# A nanobody against CutA, mutation by mutation

Our starting design is a nanobody that sets all three of its CDR loops against the divalent-cation tolerance protein CutA from Enterobacterales. Every structure and outcome we discuss is computed from a predicted interface, not measured.

Here is the target: MTATQAVVVLCTAPDEASAQELAAFVLGEKLAACATLIPGATSLYYWEGKLEQEYEVQMILKTDTPHLDALMATLKQHHPYKTPEILALPVAHGDSEYLSWLYASLR

And here is the starting binder: QLQLVESGGGLVQAGGSMRLSCAASGFNDDYIIGWHRQAPGKQRELVAKIFDENTLYDDSVKGRFTISRDNTKNTVYLQMNSLKVEDTAVYYCAAEPRKRAPSDAYWGQGTQVTVSS

Folding the sequences together gives this model.
Amino acid sequence: MTATQAVVVLCTAPDEASAQELAAFVLGEKLAACATLIPGATSLYYWEGKLEQEYEVQMILKTDTPHLDALMATLKQHHPYKTPEILALPVAHGDSEYLSWLYASLR
Amino acid sequence: QLQLVESGGGLVQAGGSMRLSCAASGFNDDYIIGWHRQAPGKQRELVAKIFDENTLYDDSVKGRFTISRDNTKNTVYLQMNSLKVEDTAVYYCAAEPRKRAPSDAYWGQGTQVTVSS
Repeated sequence: MTATQAVVVLCTAPDEASAQELAAFVLGEKLAACATLIPGATSLYYWEGKLEQEYEVQMILKTDTPHLDALMATLKQHHPYKTPEILALPVAHGDSEYLSWLYASLR
Repeated sequence: QLQLVESGGGLVQAGGSMRLSCAASGFNDDYIIGWHRQAPGKQRELVAKIFDENTLYDDSVKGRFTISRDNTKNTVYLQMNSLKVEDTAVYYCAAEPRKRAPSDAYWGQGTQVTVSS
């Protein structure tokens, strides 16, 4: 059983233009191998005691452990929000051919 | 006091250039300053915004419009080149909070830009 170095990063953006620009930047810098953008997300949360509802774009980025810190820092630096959602989830297992492609894309 | 005052609009021929100014008094780096526009019968749409060292443009204006800032004058500019009839709209300066919560956005009164063929 081989442990993976793959990491999925979740990041929300306020609109499609912001999500597309963030994705293009981190893909172009080879900090992520893939970015999936899901428009039409509804975010619910309490802010200052009030339930808020926002329409956002959910970004799902794929990278590896060596590029993770740079990816997260770059997303934050270029993000419209001051405190953006940027969460890293390790990949326990993955298809070997897909993982090979992912690692090769970050070289 | 927080204020946004646009200027620089008017009539211009297609292919021409125009610069809009937004005097943005009292806003700090917790706000994104940007330009939006509303053409007749259409919804207001983002044109460009500037925050920190970043600029972001709508695809329809990329390469033709440039947003910039002069911090000594608290003024944000929109340089519009290669203007098209489709750019005809009321242009609004806006200041949007840089937080996830619903914004208490500030809007200027708008300035008309009319591009004639």

Numbering runs sequentially along each chain. In the binder's CDR1, Asp29 and Asp30 pair with target Lys82. CDR2 lies against the target's helices around Glu21 and His78, while CDR3 reaches from the target's Pro80 loop to the strands bearing Tyr45, Trp47 and Glu56. Each step mutates the best design so far, which we call the template.

## Step 1: L56A and R98K

We begin in two loops. Binder Leu56 in CDR2 rests on target Ala17, Ser18 and Glu21, and binder Arg98 in CDR3 hydrogen-bonds to the target backbone at His79, Pro80 and Lys82. If L56A and R98K are introduced, the predicted verdict for binding is impairment.

No reliable pose emerges. Alanine may cover too little, or lysine may miss arginine's hydrogen bonds, but we cannot separate the two.

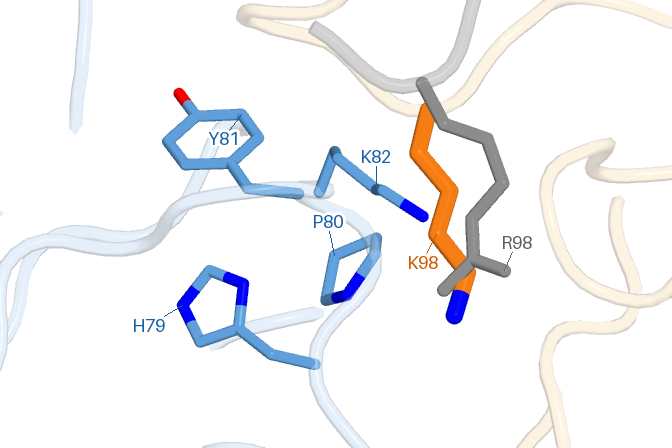
R98K beside target His79, Pro80, Tyr81 and Lys82, with the old side chain gray, the new one orange and the target's residues blue. The close-ups each come from a single predicted structure, whose polar contacts are dashed; the text follows the consensus of the predictions, so the two can differ.

## Step 2: R98L

Now Arg98 alone, with its hold on that target backbone, becomes leucine. Predicted binding after R98L deteriorates sharply.

The binder cannot be placed with confidence. Leucine's side chain donates no hydrogen bonds, so the loop's carbonyls probably lose their partner.

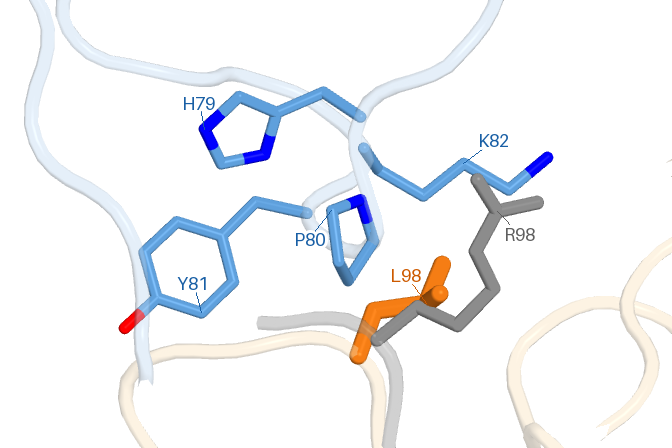
R98L, overlaid on the template's pose, beside target His79 through Lys82.

## Step 3: K99R

Next door, binder Lys99 leans on target Trp47. With K99R, the modelled interaction is reinforced, and this becomes our template.

Arg99 touches the same tryptophan and carries the same charge. Its flat guanidinium group plausibly lies better against the aromatic ring.

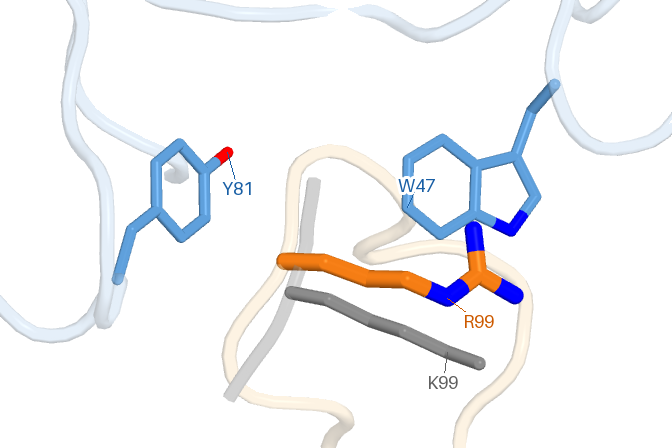
K99R with target Trp47 and Tyr81.

## Step 4: F51T, N54Y and L56Y

In CDR2, Phe51 covers target His78, His79 and Pro80, Asn54 hydrogen-bonds to target Gln77 and His78, and Leu56 meets the Ala17 helix. Compared with the template, the binder carrying F51T, N54Y and L56Y shows a large loss of predicted affinity.

We get no dependable pose. Removing one ring and adding two others may leave both a hollow and crowding.

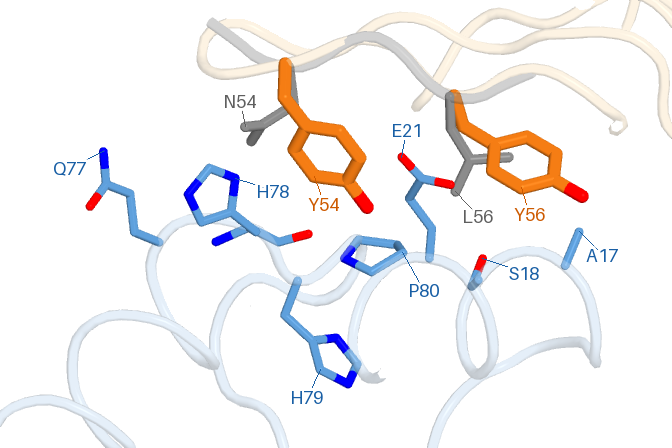
N54Y and L56Y, overlaid on the template's pose, near target Ala17, Glu21, Gln77 and His78.

## Step 5: R98K, P102G and S103T

Back in CDR3, Arg98 holds the target's Pro80 loop, Pro102 touches target Glu54, and Ser103 has no steady partner. If we introduce R98K, P102G and S103T, the computed verdict is severe impairment.

The placement is uncertain. Glycine could loosen CDR3 while lysine weakens its anchor, though no single mutation can be blamed.

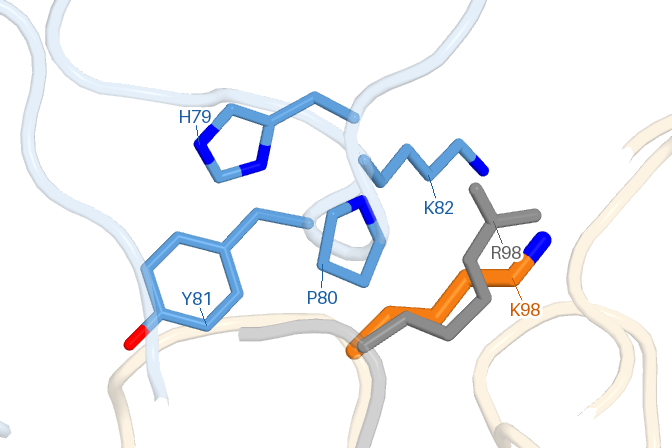
R98K against target His79 through Lys82.

## Step 6: R100E

Binder Arg100 forms salt bridges with target Glu56 and Glu85, hydrogen-bonds to Ser43, and lies against Tyr45 and Tyr81. After R100E, modelled binding deteriorates.

Glu100 keeps a backbone hydrogen bond to Tyr45 and still touches Tyr81. But it puts a negative charge beside the target's glutamates, so repulsion probably replaces attraction.

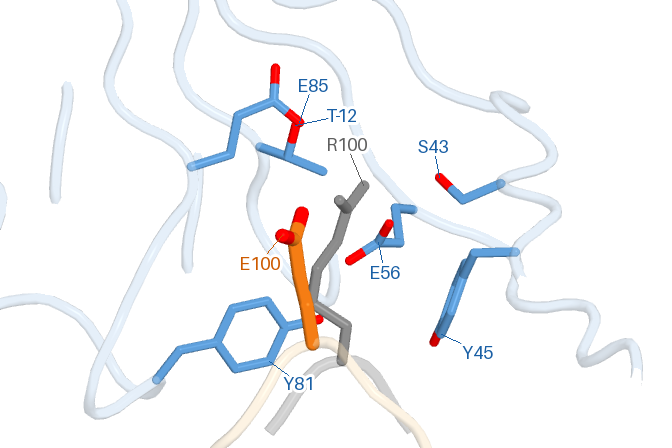
R100E among target Ser43, Tyr45, Glu56, Tyr81 and Glu85.

## Step 7: D30N

Over in CDR1, Asp30 makes a salt bridge with target Lys82. Due to D30N, the predicted interaction is badly undermined.

No convincing pose remains. Asparagine has nearly the same shape as aspartate, which suggests that the negative charge is what matters.

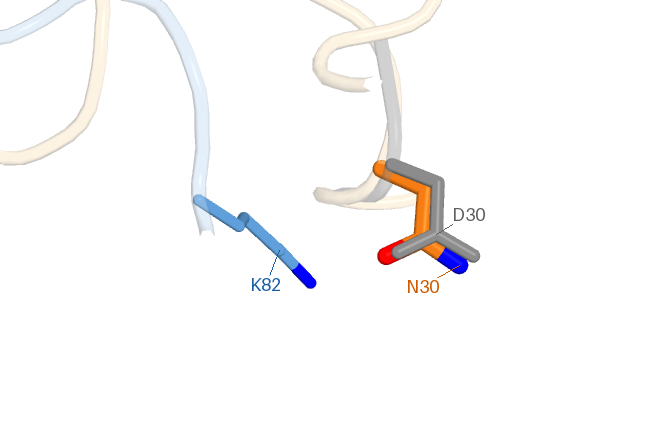
D30N, overlaid on the template's pose, beside target Lys82.

## Step 8: L56V and R99K

Binder Leu56 spans target Ala17, Ser18 and Glu21, while Arg99 rests on target Trp47. Relative to the template, the binder carrying L56V and R99K shows a gain in predicted affinity, and we carry both forward.

Val56 keeps Ala17 and Glu21, and Lys99 only grazes target Tyr81. Notice that this design differs from the start by L56V alone, so valine is an improvement in that setting. Its compact, branched shape may fit the helix better.

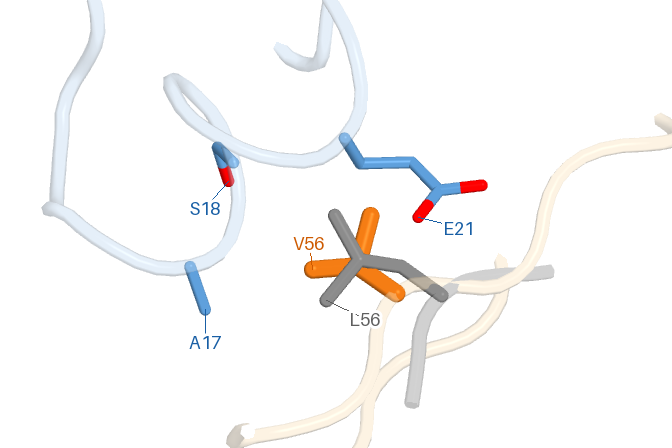
L56V against target Ala17, Ser18 and Glu21.

## Step 9: D30P, I32E and D58T

Binder Asp30 pairs with target Lys82, Ile32 sits on target Pro80, and Asp58 brushes target Ala17. With D30P, I32E and D58T, the expected verdict for binding is severe impairment.

The pose is unresolved. Proline cannot make the salt bridge, and glutamate brings charge to a nonpolar contact, so either could contribute.

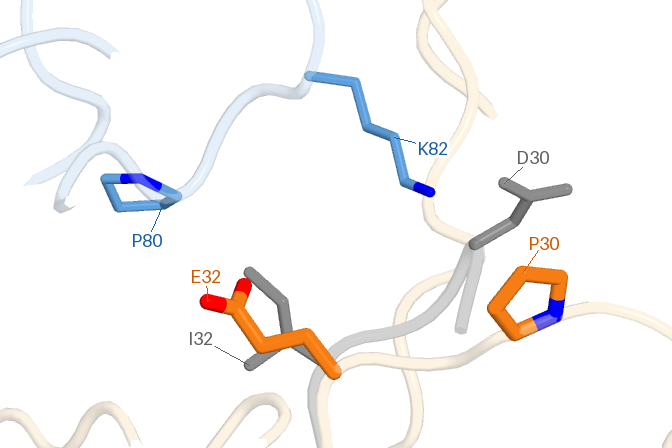
D30P and I32E, overlaid on the template's pose, with target Pro80 and Lys82.

## Step 10: Y57W and R100M

Binder Tyr57 skims target Ala17, and Arg100 bridges target Glu56 and Glu85. Computed binding after Y57W and R100M deteriorates greatly.

Trp57 still only skims Ala17. Met100 retains the backbone bond to target Tyr45 and the contact with Tyr81, but loses the salt bridges and the Ser43 hydrogen bond. That loss is a plausible cause, although tryptophan may share the blame.

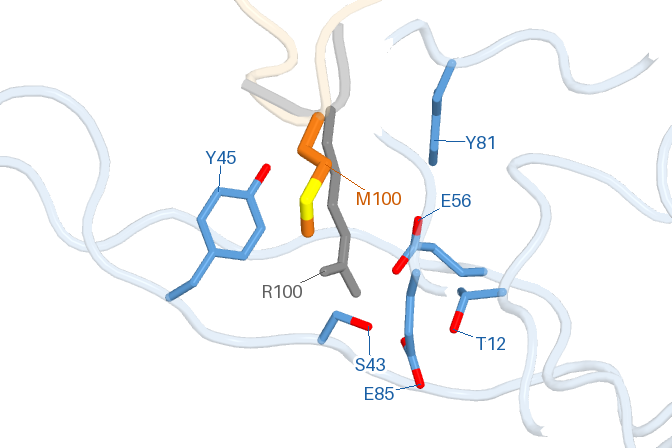
R100M among target Ser43, Tyr45, Glu56, Tyr81 and Glu85.

## Step 11: F51V, R98G and R100K

Binder Phe51 and Arg98 both engage target His79 and Pro80, while Arg100 reaches the target's glutamates. Against the template, the binder carrying F51V, R98G and R100K shows a steep loss of predicted affinity.

There is no trustworthy pose to inspect. All three side chains shrink, probably giving up packing and hydrogen bonds together.

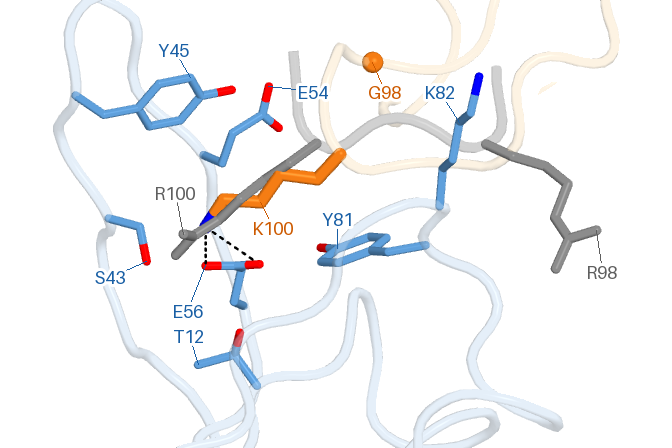
R100K and R98G near target Tyr45, Glu56, Tyr81 and Lys82.

## Step 12: D30E, F51L and R100K

These mutations each preserve charge or nonpolar character. Asp30 meets target Lys82, Phe51 covers target His78 through Pro80, and Arg100 pairs with target Glu56 and Glu85. Due to D30E, F51L and R100K, the modelled interaction is greatly undermined.

The binder finds no clear seat. Apparently reach or shape also matters for at least one of these positions.

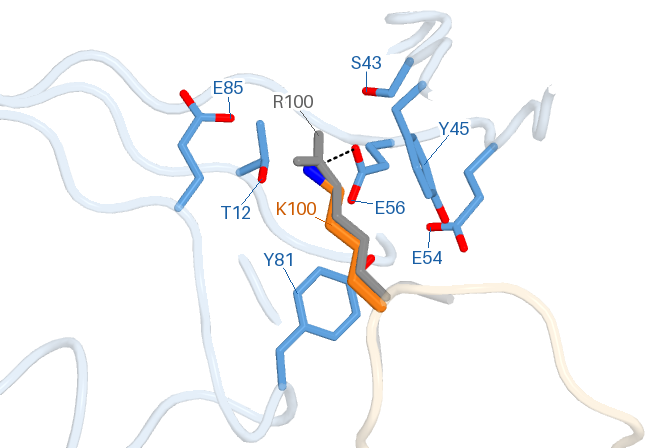
R100K among target Tyr45, Glu54, Glu56, Tyr81 and Glu85.

## Step 13: V56H and D58Y

In CDR2, Val56 lies on target Ala17 and Glu21, and Asp58 just reaches Ala17. If V56H and D58Y are introduced, the predicted verdict is impaired binding.

His56 hydrogen-bonds to target Ser18 and the His78 backbone, and touches Glu21 and Pro80. Binder Tyr57 gains a backbone hydrogen bond to Glu21, while Tyr58 stays peripheral. These added contacts do not explain the result.

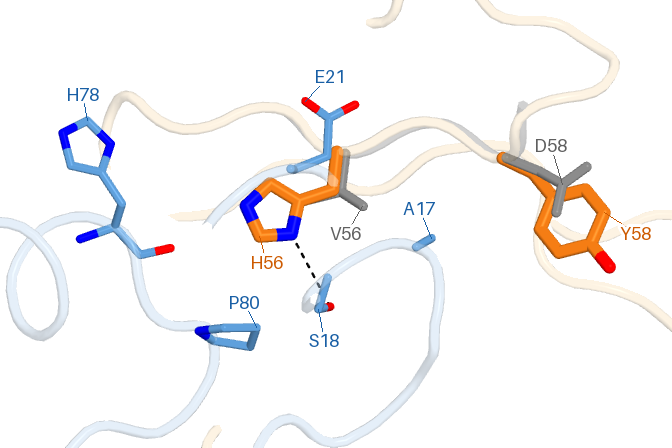
V56H and D58Y with target Ala17, Ser18, Glu21, His78 and Pro80.

## Step 14: I32V, I33L and K99R

Binder Ile32 rests on target Pro80, Ile33 makes no lasting target contact, and Lys99 grazes target Tyr81. Predicted binding after I32V, I33L and K99R improves, and all three enter the template.

Val32 keeps Pro80, Leu33 remains without a partner, and Arg99 regains target Trp47. That echoes step 3, but we cannot divide the credit here.

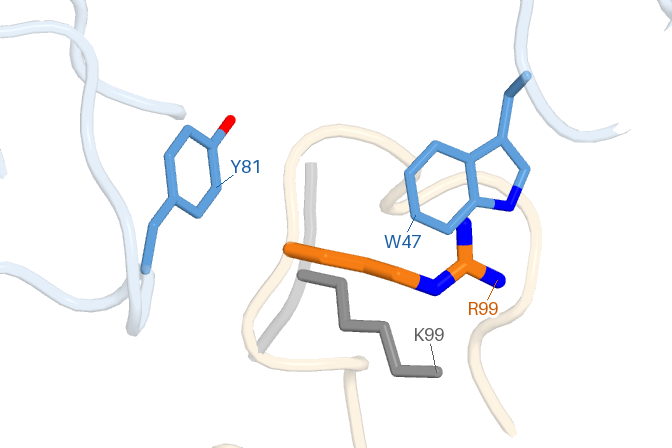
K99R beside target Trp47 and Tyr81.

## Step 15: F51L and D58Y

Binder Phe51 lies across target His78, His79 and Pro80, and Asp58 lightly touches target Ala17. With F51L and D58Y, the computed interaction is strongly undermined.

No firm pose is found. Leucine may be a poor substitute for the broad ring, though neither mutation is tested alone.

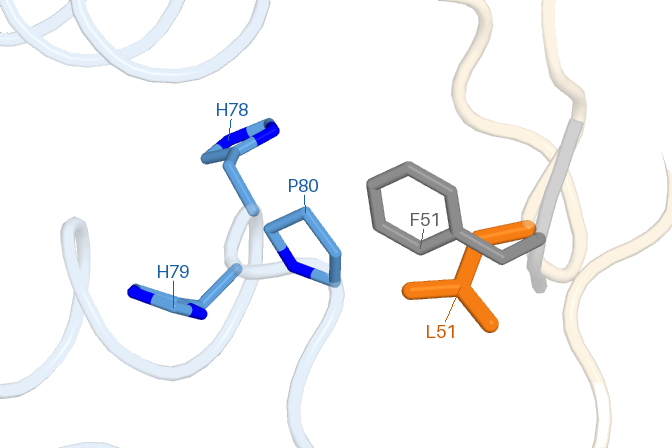
F51L, overlaid on the template's pose, against target His78, His79 and Pro80.

## Step 16: N54S, P97E and S103T

Binder Asn54 hydrogen-bonds to target His78 and the Gln77 backbone. In CDR3, Pro97 has no steady partner, and Ser103 now hydrogen-bonds to target Glu54. Compared with the template, the binder carrying N54S, P97E and S103T loses predicted affinity.

Ser54 keeps only His78, Thr103 lets go of Glu54, and Glu97 gains no partner. Binder Val56 picks up target Ser18, and Ala101 picks up target Tyr45 and Glu52, but this packing seemingly cannot offset the lost hydrogen bonds or proline's rigidity.

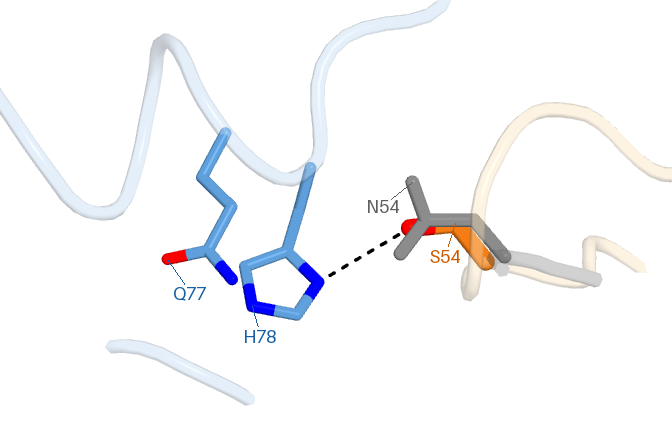
N54S with target Gln77 and His78.

## Step 17: V56L, R98K and P102G

Binder Val56 meets target Ala17 and Glu21, Arg98 grips the target's Pro80 loop, and Pro102 touches target Glu54. If we introduce V56L, R98K and P102G, the predicted verdict is severe impairment.

Again the placement is unreliable. As in step 5, a weaker anchor and a looser CDR3 may combine, here with a return to the less favored leucine.

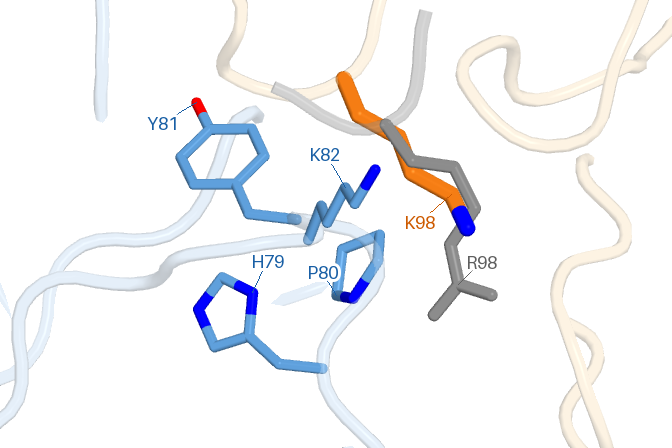
R98K near target His79, Pro80, Tyr81 and Lys82.

## The design with I32V, I33L, L56V and K99R

The best of the series is the template from step 14. It is predicted to bind far better than the start, with moderate confidence in its modelled interface.

Here is its sequence: QLQLVESGGGLVQAGGSMRLSCAASGFNDDYVLGWHRQAPGKQRELVAKIFDENTVYDDSVKGRFTISRDNTKNTVYLQMNSLKVEDTAVYYCAAEPRRRAPSDAYWGQGTQVTVSS

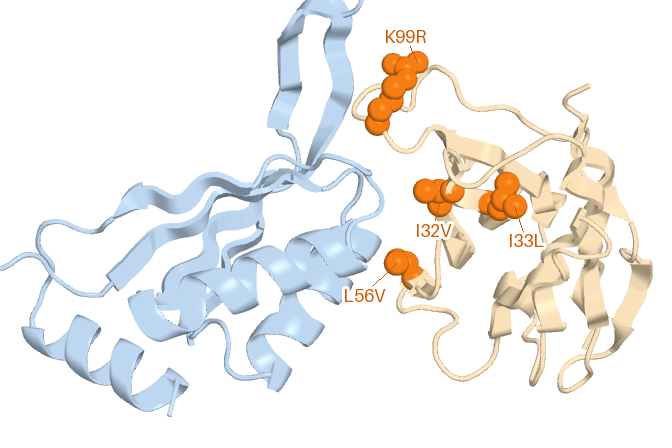
The whole final complex, with the target pale blue, the binder pale orange and the side chains that differ from the start as orange spheres.

So what does CutA want from a binder? The predictions favor arginines in CDR3: Arg98 to donate hydrogen bonds to the target's Pro80 loop, Arg99 to lie on target Trp47, and Arg100 to pair with target Glu56 and Glu85. They also favor a negative Asp30 facing target Lys82, and a compact, nonpolar Val56 against the Ala17 helix.

With less certainty, since these positions change only alongside others, they favor aromatic Phe51 over target His78 through Pro80, an aliphatic residue at binder position 32, and Asn54 reaching target Gln77 and His78. Binder Pro102 and Ser103 likewise seem worth keeping near target Glu54. The salt bridges from binder Asp29, Lys49 and Lys62 to target Lys82, Asp15 and Glu21, respectively, persist but go untested.

The predictions argue against neutralizing binder position 30, making 98 nonpolar or reversing the charge at 100. They also caution against assuming that lysine can stand in for arginine, or that added contacts make a better design.